# Side-chain replacements in a minibinder for a bacterial phosphoesterase

The site on this bacterial phosphoesterase mixes hydrophobic and charged side chains across strands and loops. A binder must displace water from such a surface without burying polar groups that are left unpaired.

Target sequence: MKILVVSDTHGNYLAPVKILEETGAEMLIHLGDEINDALTLELIVDVPVIKIPGNCDHGVRDARERLESISGKLFFITHGDLYGVKSGLEKLINRTREHNASVVLFGHTHIPLIQNQEGVLLVNPGTLMAKSDLKSYALLTITPSKISAEIIYLP

Starting minibinder, 63 residues: MTLRVKFEVDFKNGSPTPSMVLEELKKSDLPPPKQELLKRILEAFKQGDHEEILRLVKEFFKQ

Computed backbone of the complex, before any changes:
């Protein structure tokens, strides 16, 4: 199963549409900032969209974090601001382990990251904000035995 | 052209083990300076050196 993970789009909802077409991803996960981009994407794209609000998404009733079983793997999905991810990953890792999740998907920092620590795969897709000097997304490939994560940088 | 950094986690034995693979162009199609940049980018990713990653990725696309 191939999954597109994007975050911090800040109005750039068209970039994920193009990426879905190019990659053939079967699901989109949007990690917030801004959830309105994900809502727009749900209306436009033909794949399931999982979304959460970020720190810029005020007044929304959507849950700030999610646990999702995808192809038999448990994913912890959060924007990351609640766990101080700009100052370190320990709180985020601890919370993920408390949930018995193997993977955490987070954003907020605009810095793409793939790291495996304490039995947790951490993936941050970076930002697709149009004005960013360095845009990126993540692509996940999931089988019953393996998870592959890629960071893709755009020029 | 895009630049890819890949990790793979095997849950078969209960402990995840990352692997890293670059899928840009075939390695044989890259000039030696870009091949060296890819190696340095991978090293910077392993170290979590975000400023170095940014600098090296910009250099990679500049050429």
């Amino acid at each position: 199963m191939k999954i597109l993970v994007v975050s911090d789009t800040h109005g750039n909802y068209l970039a994920p549409v193009k990426i879905l077409e190019e990659t053939g991803a079967e699901m989109l996960i949007h990690l917030g900032d801004e959830i309105n981009d994900a809502l727009t994407l749900e209306l436009i794209v033909d794949v399931p969209v999982i979304k959460i609000p970020g720190n810029c998404d005020h007044g929304v009733r959507d849950a700030r974090e999610r646990l999702e079983s995808i192809s038999g793997k448990l994913f912890f999905i959060t924007h990351g601001d609640l766990y101080g991810v700009k100052s370190g990953l320990e709180k985020l890792i601890n919370r993920t382990r408390e949930h018995n999740a193997s993977v955490v998907l987070f954003g907020h920092t605009h810095i793409p990251l793939i790291q495996n620590q304490e039995g947790v795969l951490l993936v941050n897709p970076g930002t697709l904000m149009a004005k960013s000097d360095l845009k990126s997304y993540a692509l996940l490939t999931i089988t019953p035995s393996k998870i592959s994560a890629e960071i893709i940088y755009l020029p | 052209m895009t630049l890819r950094v890949k990790f793979e986690v095997d849950f078969k034995n209960g402990s995840p083990t990352p692997s890293m693979v670059l899928e840009e162009l075939k390695k044989s199609d890259l000039p030696p300076p870009k091949q060296e940049l890819l190696k340095r980018i991978l090293e910077a990713f392993k170290q979590g050196d975000h400023e170095e990653i940014l600098r090296l990725v910009k250099e990679f696309f500049k050429q």

All structures and effects on binding came from computational prediction, and none was measured. Each trial modified the template, meaning the best design up to that point. The starting design could not be placed reliably on the target, so its residues had no assignable contacts.

## Trial 1: R4E and E8K

These replacements reversed the charges of Arg4 and Glu8 in the binder's first strand. They were predicted to disfavor complex formation. The variant's position also remained uncertain, leaving no contacts to explain the decline.

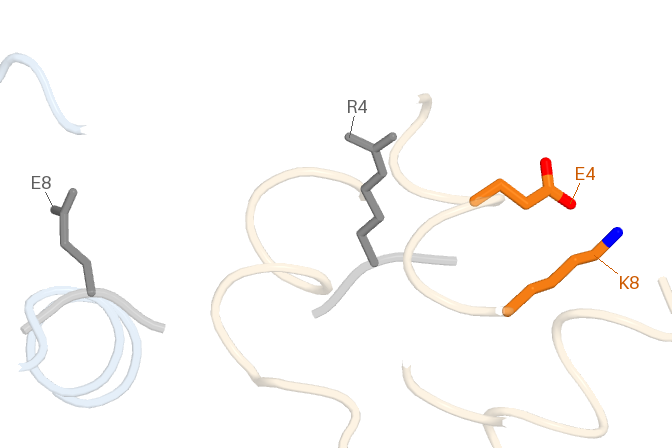
R4E and E8K, with the old binder laid onto the new pose, old side chains gray and new ones orange; target residues, blue in close-ups, are too distant to appear. Dashes in these pictures mark polar contacts in a single prediction; the text goes by what most predictions agree on, which may be fewer bonds.

## Trial 2: V5M and K6A

In the same strand, Val5 became a longer methionine and Lys6 a small, uncharged alanine. Once both were in the sequence, predicted affinity was lower. No dependable binding mode emerged to show why.

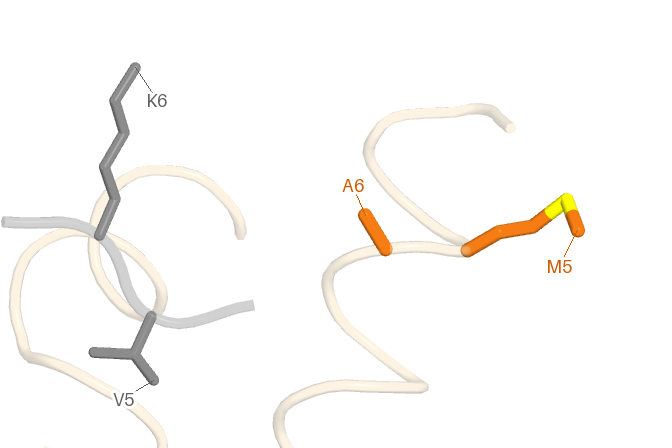
V5M and K6A, with the old binder laid onto the new pose and no target residue nearby.

## Trial 3: R4M and V9L

This pair removed the charge of Arg4 and enlarged Val9, again in the first strand. The variant was predicted to bind more weakly than the template. Extra hydrophobicity did not settle its placement, and the cause remained unknown.

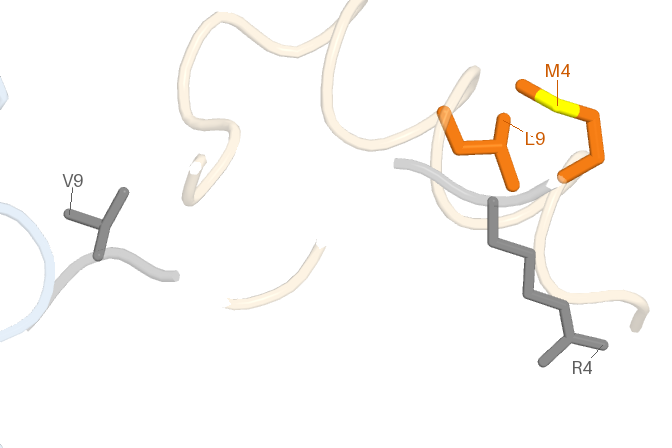
R4M and V9L, with the old binder laid onto the new pose and no target residue within range.

## Trial 4: T2M and F11M

Methionine replaced Thr2 and Phe11, in the loops flanking that strand. Against the target, the variant was predicted to perform on par with the template. It too lacked a well-defined interface and was not kept.

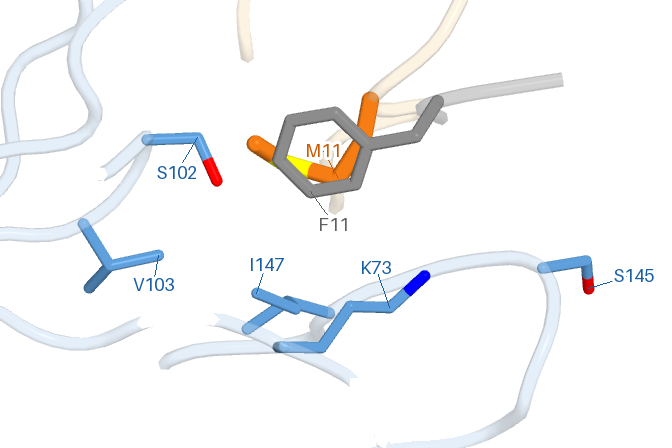
F11M near target Lys73, Ser145 and Ile147.

## Trial 5: V5W and E8T

Strand residue Val5 became a bulky tryptophan, and Glu8 a neutral threonine. Per the model, binding moved downward. Without a trustworthy complex, the loss could not be traced to either bulk or charge.

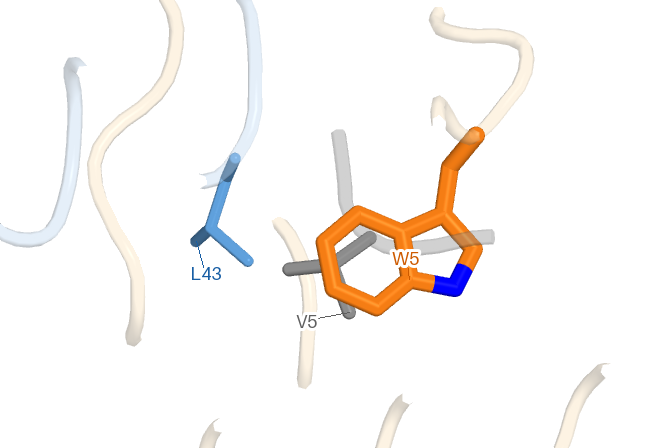
V5W near target Leu43, with the old binder laid onto the new pose.

## Trial 6: F11L and K58R

Loop residue Phe11 became leucine, and Lys58 in the second helix became arginine. Where these replacements were made, predicted affinity was roughly preserved, and the starting design remained the template.

An interface nevertheless appeared. Leu11 lay against target Lys73, Ser145, Lys146 and Ile147, with a backbone hydrogen bond to Ser145. Arg58 formed a salt bridge with target Asp133 and touched Leu134. Why these contacts brought no gain was unclear.

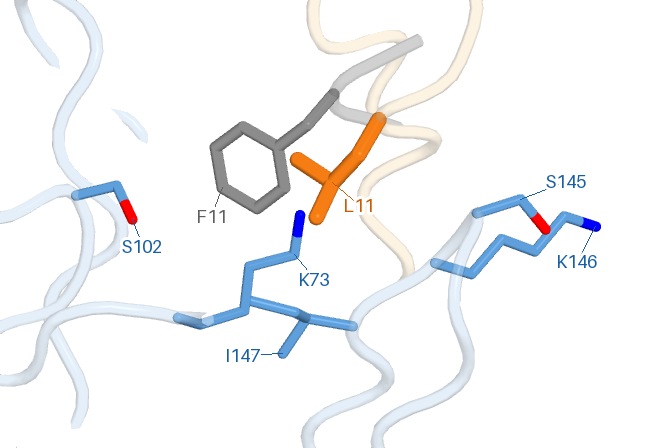
F11L among target Lys73, Ser145, Lys146 and Ile147.

## Trial 7: F7L and F11L

Leucine replaced both Phe7 in the first strand and Phe11, neither of which had known contacts. The pair was predicted to favor complex formation, and the variant became the template.

Leu11 sat as in trial 6. Leu7 rested on target Ile114 and Gln115, and its backbone hydrogen-bonded to Ala149. The smaller side chains may have let the binder's strand come close enough to pair with the target's. F7L distinguished this variant from the previous one, but so did the absence of K58R, and neither leucine was tested alone.

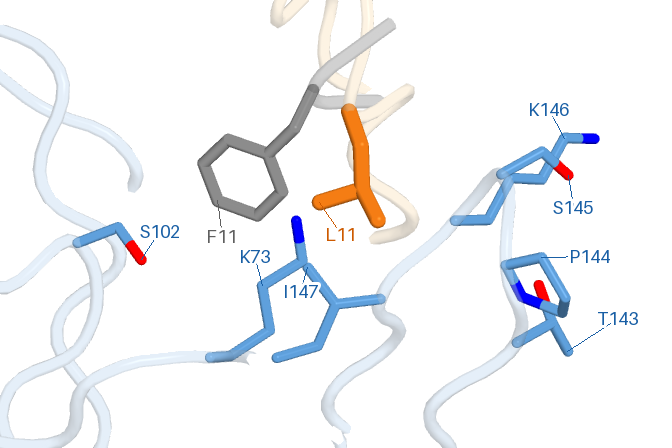
F11L beside target Lys73 and the stretch from Thr143 to Ile147.

## Trial 8: H50M and E51Q

In the second helix, His50 touched target Leu113 and hydrogen-bonded to Gln115, while Glu51 lay against Ile111. Once methionine and glutamine stood in their places, expected affinity was lower.

The complex lost its defined arrangement. Methionine cannot reproduce histidine's hydrogen bonding, a plausible cause, although neutralizing Glu51 may also have mattered.

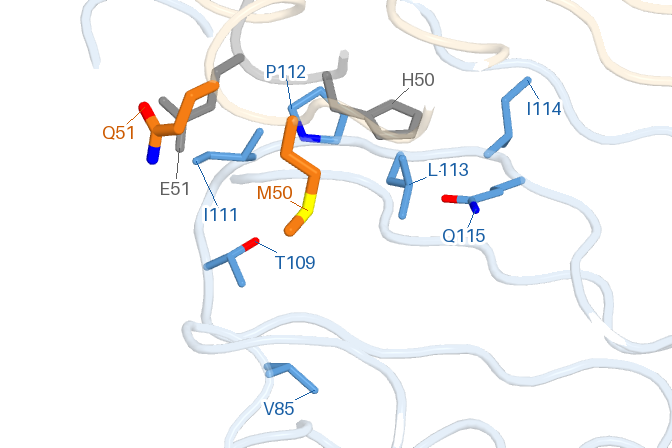
H50M and E51Q near target Ile111, Leu113 and Gln115.

## Trial 9: L11V and F61L

Both replacements shrank a hydrophobic side chain. Leu11 occupied the patch around target Lys73 and Ile147, and Phe61, in the second helix, covered target Leu134, Tyr153 and Pro155. The variant was expected to bind far more weakly than the template.

It could no longer be positioned with confidence. Reducing nonpolar contact at opposite ends of the interface probably loosened the whole fit.

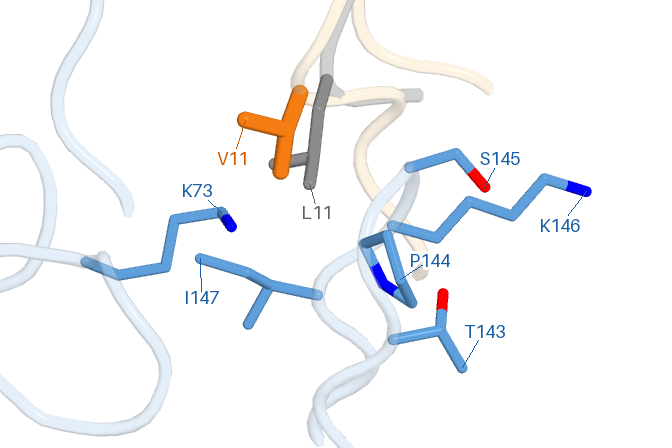
L11V near target Lys73, Ser145 and Ile147.

## Trial 10: L3I and K6R

In the first strand, Leu3 made a backbone hydrogen bond to target Tyr153, and Lys6 leaned on Glu150. With isoleucine and arginine there, the variant was predicted to perform better against the target, and it became the template.

Ile3 kept the hydrogen bond and also packed against Tyr153, while Arg6 formed a salt bridge with Glu150. Binder Val5, Ile53 and Phe61 gained contacts with target Ile151, Tyr153 and Leu154, respectively. Isoleucine's preference for strands and arginine's broad charged tip could both have tightened the pairing.

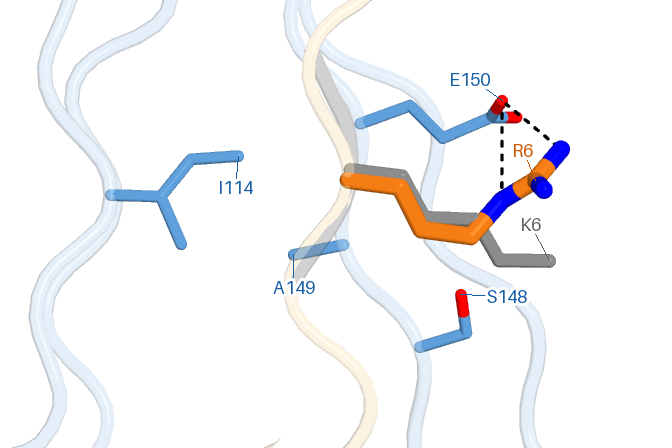
K6R beside target Ser148, Ala149 and Glu150.

## Trial 11: T2Q and F61T

Thr2, which touched target Ile152, became glutamine. Phe61, spread over target Leu134 and Tyr153 to Pro155, became threonine. Per the model, binding moved sharply downward.

Gln2 still reached Ile152, but Thr61 made no lasting contact. Binder Val5 also lost its packing on target Ile151 and Tyr153, and Arg6 its salt bridge. Removing the ring was the likelier cause, since a small polar group cannot cover that hydrophobic patch.

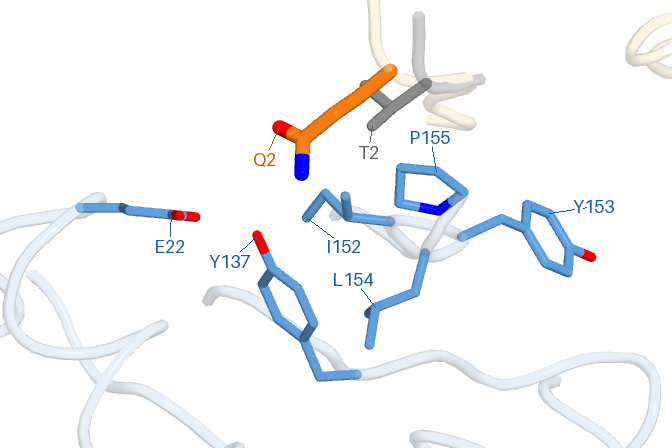
T2Q near target Ile152, Tyr153 and Pro155.

## Trial 12: G48N and L54Y

Loop residue Gly48 had no persistent target contact, while Leu54 in the second helix met target Pro112 and Leu134. Where asparagine and tyrosine replaced them, predicted affinity climbed, and both were carried forward.

Asn48 reached target Gln115, and Tyr54 added Ile111 to the leucine's partners. Both larger side chains apparently covered additional surface, with the flat ring suiting the nonpolar loop residues.

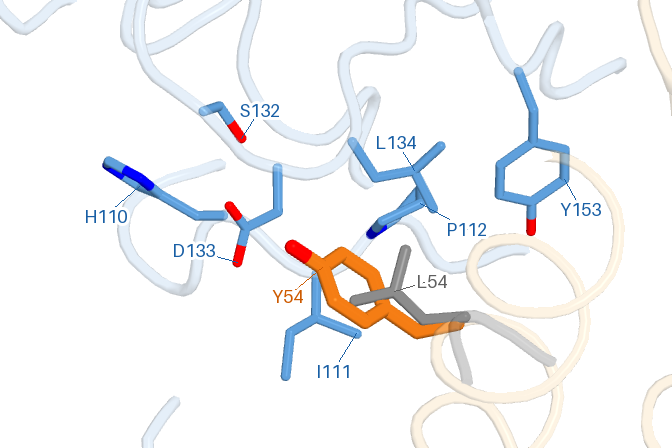
L54Y among target Ile111, Pro112 and Leu134.

## Trial 13: H50V and F61W

Valine replaced His50, the partner of target Leu113 and Gln115. Tryptophan replaced Phe61 on the patch around target Leu134 and Tyr153. Together they were predicted to disfavor complex formation by a wide margin.

No reliable placement survived. Valine, like methionine earlier, could not hydrogen-bond to Gln115 through its side chain, and tryptophan may have been too large for the phenylalanine's space.

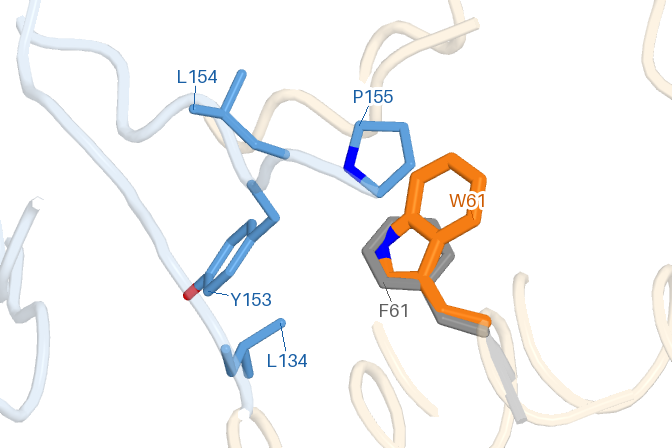
F61W near target Leu134, Tyr153, Leu154 and Pro155.

## Trial 14: I3F and V9L

Ile3 packed against and hydrogen-bonded to target Tyr153. Val9 touched target Leu121 and paired with the backbone of Ile147. Once phenylalanine and leucine were in these positions, computed affinity was much lower.

The binding mode became uncertain. Both replacements exchanged a compact, beta-branched side chain for a longer one, which may have disturbed strand pairing.

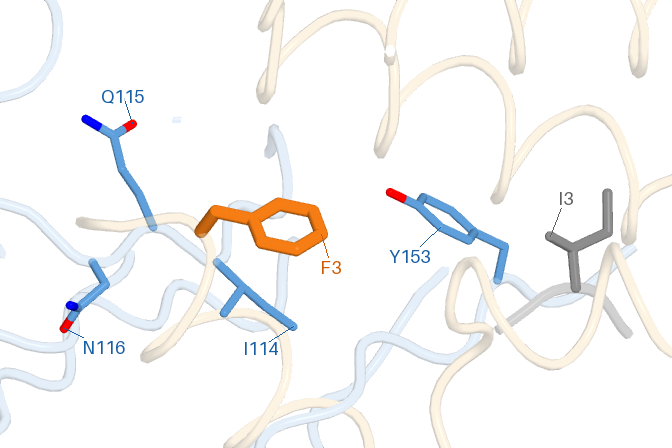
I3F laid onto the earlier design's pose, with target Ile114, Gln115, Asn116 and Tyr153.

## Trial 15: E8D and I53V

Each replacement removed one carbon. Glu8 contacted target Ser148 and formed a salt bridge with Lys146, while Ile53 in the second helix touched target Tyr153. The variant was predicted to bind more strongly, and it became the template.

Asp8 stayed against Lys146 but traded the salt bridge for a hydrogen bond to Ser148. Val53 still met Tyr153, whereas binder Val5 lost that contact and Leu7 lost target Asn116. The shorter acid may have suited the nearby serine, but the contacts did not clearly explain the gain.

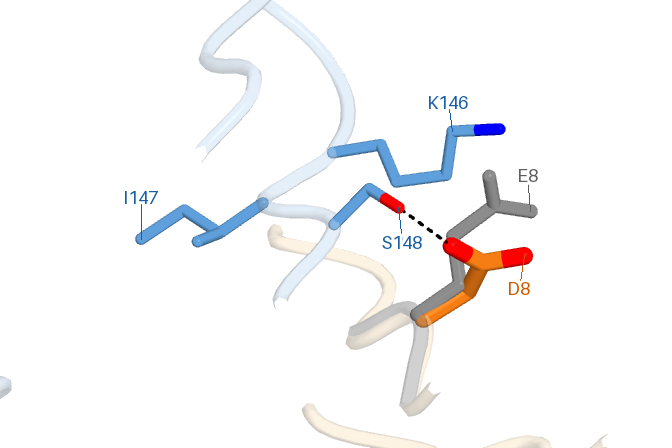
E8D beside target Lys146, Ile147 and Ser148.

## Trial 16: I3T and F45H

Polar residues replaced Ile3, which lay on target Tyr153, and Phe45, which reached target Ile114 from the first helix. Against the target, the variant was predicted to perform far worse than the template.

Its position became unresolved. Threonine kept the branching and histidine kept a ring, suggesting that shape without hydrophobicity was insufficient at one or both positions.

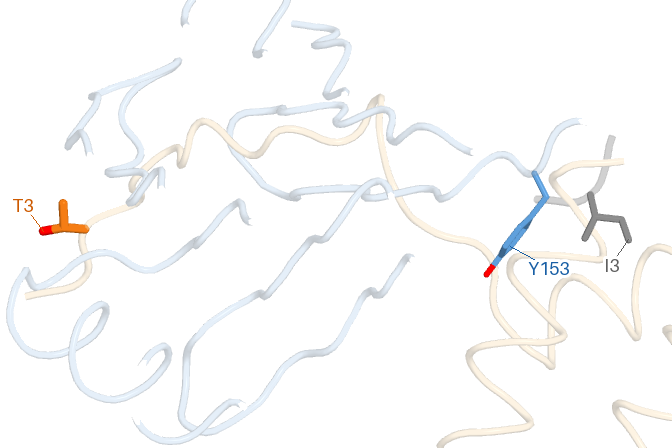
I3T laid onto the earlier design's pose, beside target Tyr153.

## Trial 17: D8N and L11I

Asp8, next to target Lys146 and bonded to Ser148, became its neutral amide. Leu11, on the patch by target Lys73 and Ile147, became isoleucine. Per the model, binding moved downward.

Both new residues kept the same contacts, so the cause was not evident. Weaker attraction to Lys146 or a poorer fit of isoleucine's branch could have contributed.

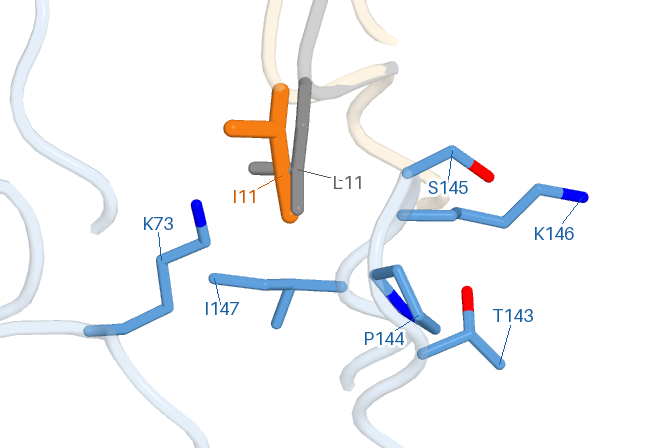
L11I among target Lys73, Ser145, Lys146 and Ile147.

## Trial 18: L11V and F45E

Valine shortened Leu11 beside target Ile147, and glutamate replaced Phe45 on target Ile114. Where these replacements were made, predicted affinity fell steeply.

Val11 kept its backbone hydrogen bond but no longer reached Ile147, and Glu45 only grazed Ile114. Binder Val5 shifted its packing from target Ile151 to Ile114, Val53 lost Tyr153, and Phe61 lost Leu154. A shorter side chain and a charge facing nonpolar surface probably unsettled the wider interface.

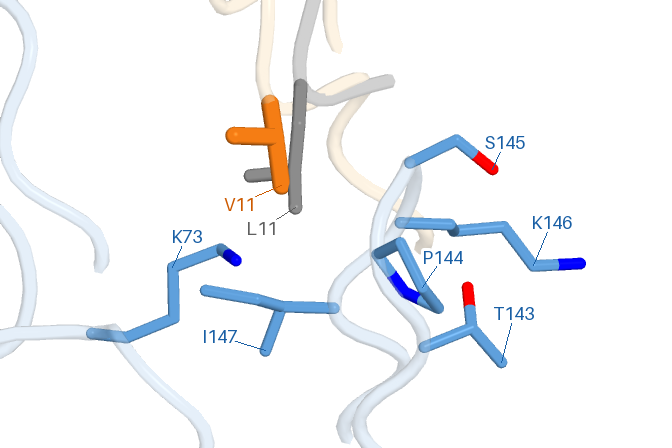
L11V beside target Lys73, Lys146 and Ile147.

## The resulting design and what the site favors

The best design came from trial 15 and carried L3I, K6R, F7L, E8D, F11L, G48N, I53V and L54Y. It had a confidently modelled interface and far stronger predicted binding than the start.

Final sequence: MTIRVRLDVDLKNGSPTPSMVLEELKKSDLPPPKQELLKRILEAFKQNDHEEVYRLVKEFFKQ

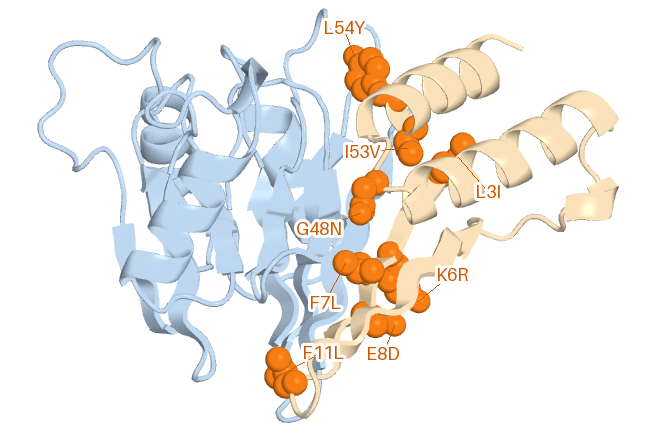
The final complex, with the target pale blue, the binder pale orange and side chains that differ from the start as orange spheres.

The predictions favored a binder strand paired with the target's last strand. The backbones of binder Ile3, Val5, Leu7, Val9 and Leu11 bonded to target Tyr153, Ile151, Ala149, Ile147 and Ser145, respectively. Aliphatic side chains suited these positions, with leucine long enough at 11 to reach Ile147. The intervening residues supplied polar partners: Arg4 and Arg6 for target Glu150, and Asp8 for Ser148 beside Lys146.

From the helices, the predictions favored aromatic cover, with Phe45 on target Ile114, Tyr54 on Ile111, Pro112 and Leu134, and Phe61 on Leu134 and Tyr153 to Pro155. Binder Val53 and Val57 added packing on Tyr153, His50 hydrogen-bonded to target Gln115, and Lys58 paired with Asp133.

Replacements always came in pairs, so individual preferences remained inferences. With that limit, the predictions argued against polar residues at binder positions 3 and 45, extra bulk at 3, 5 and 9, beta-branching at 11, loss of the acid at 8, aliphatic substitutes for His50, and either shrinking or enlarging Phe61.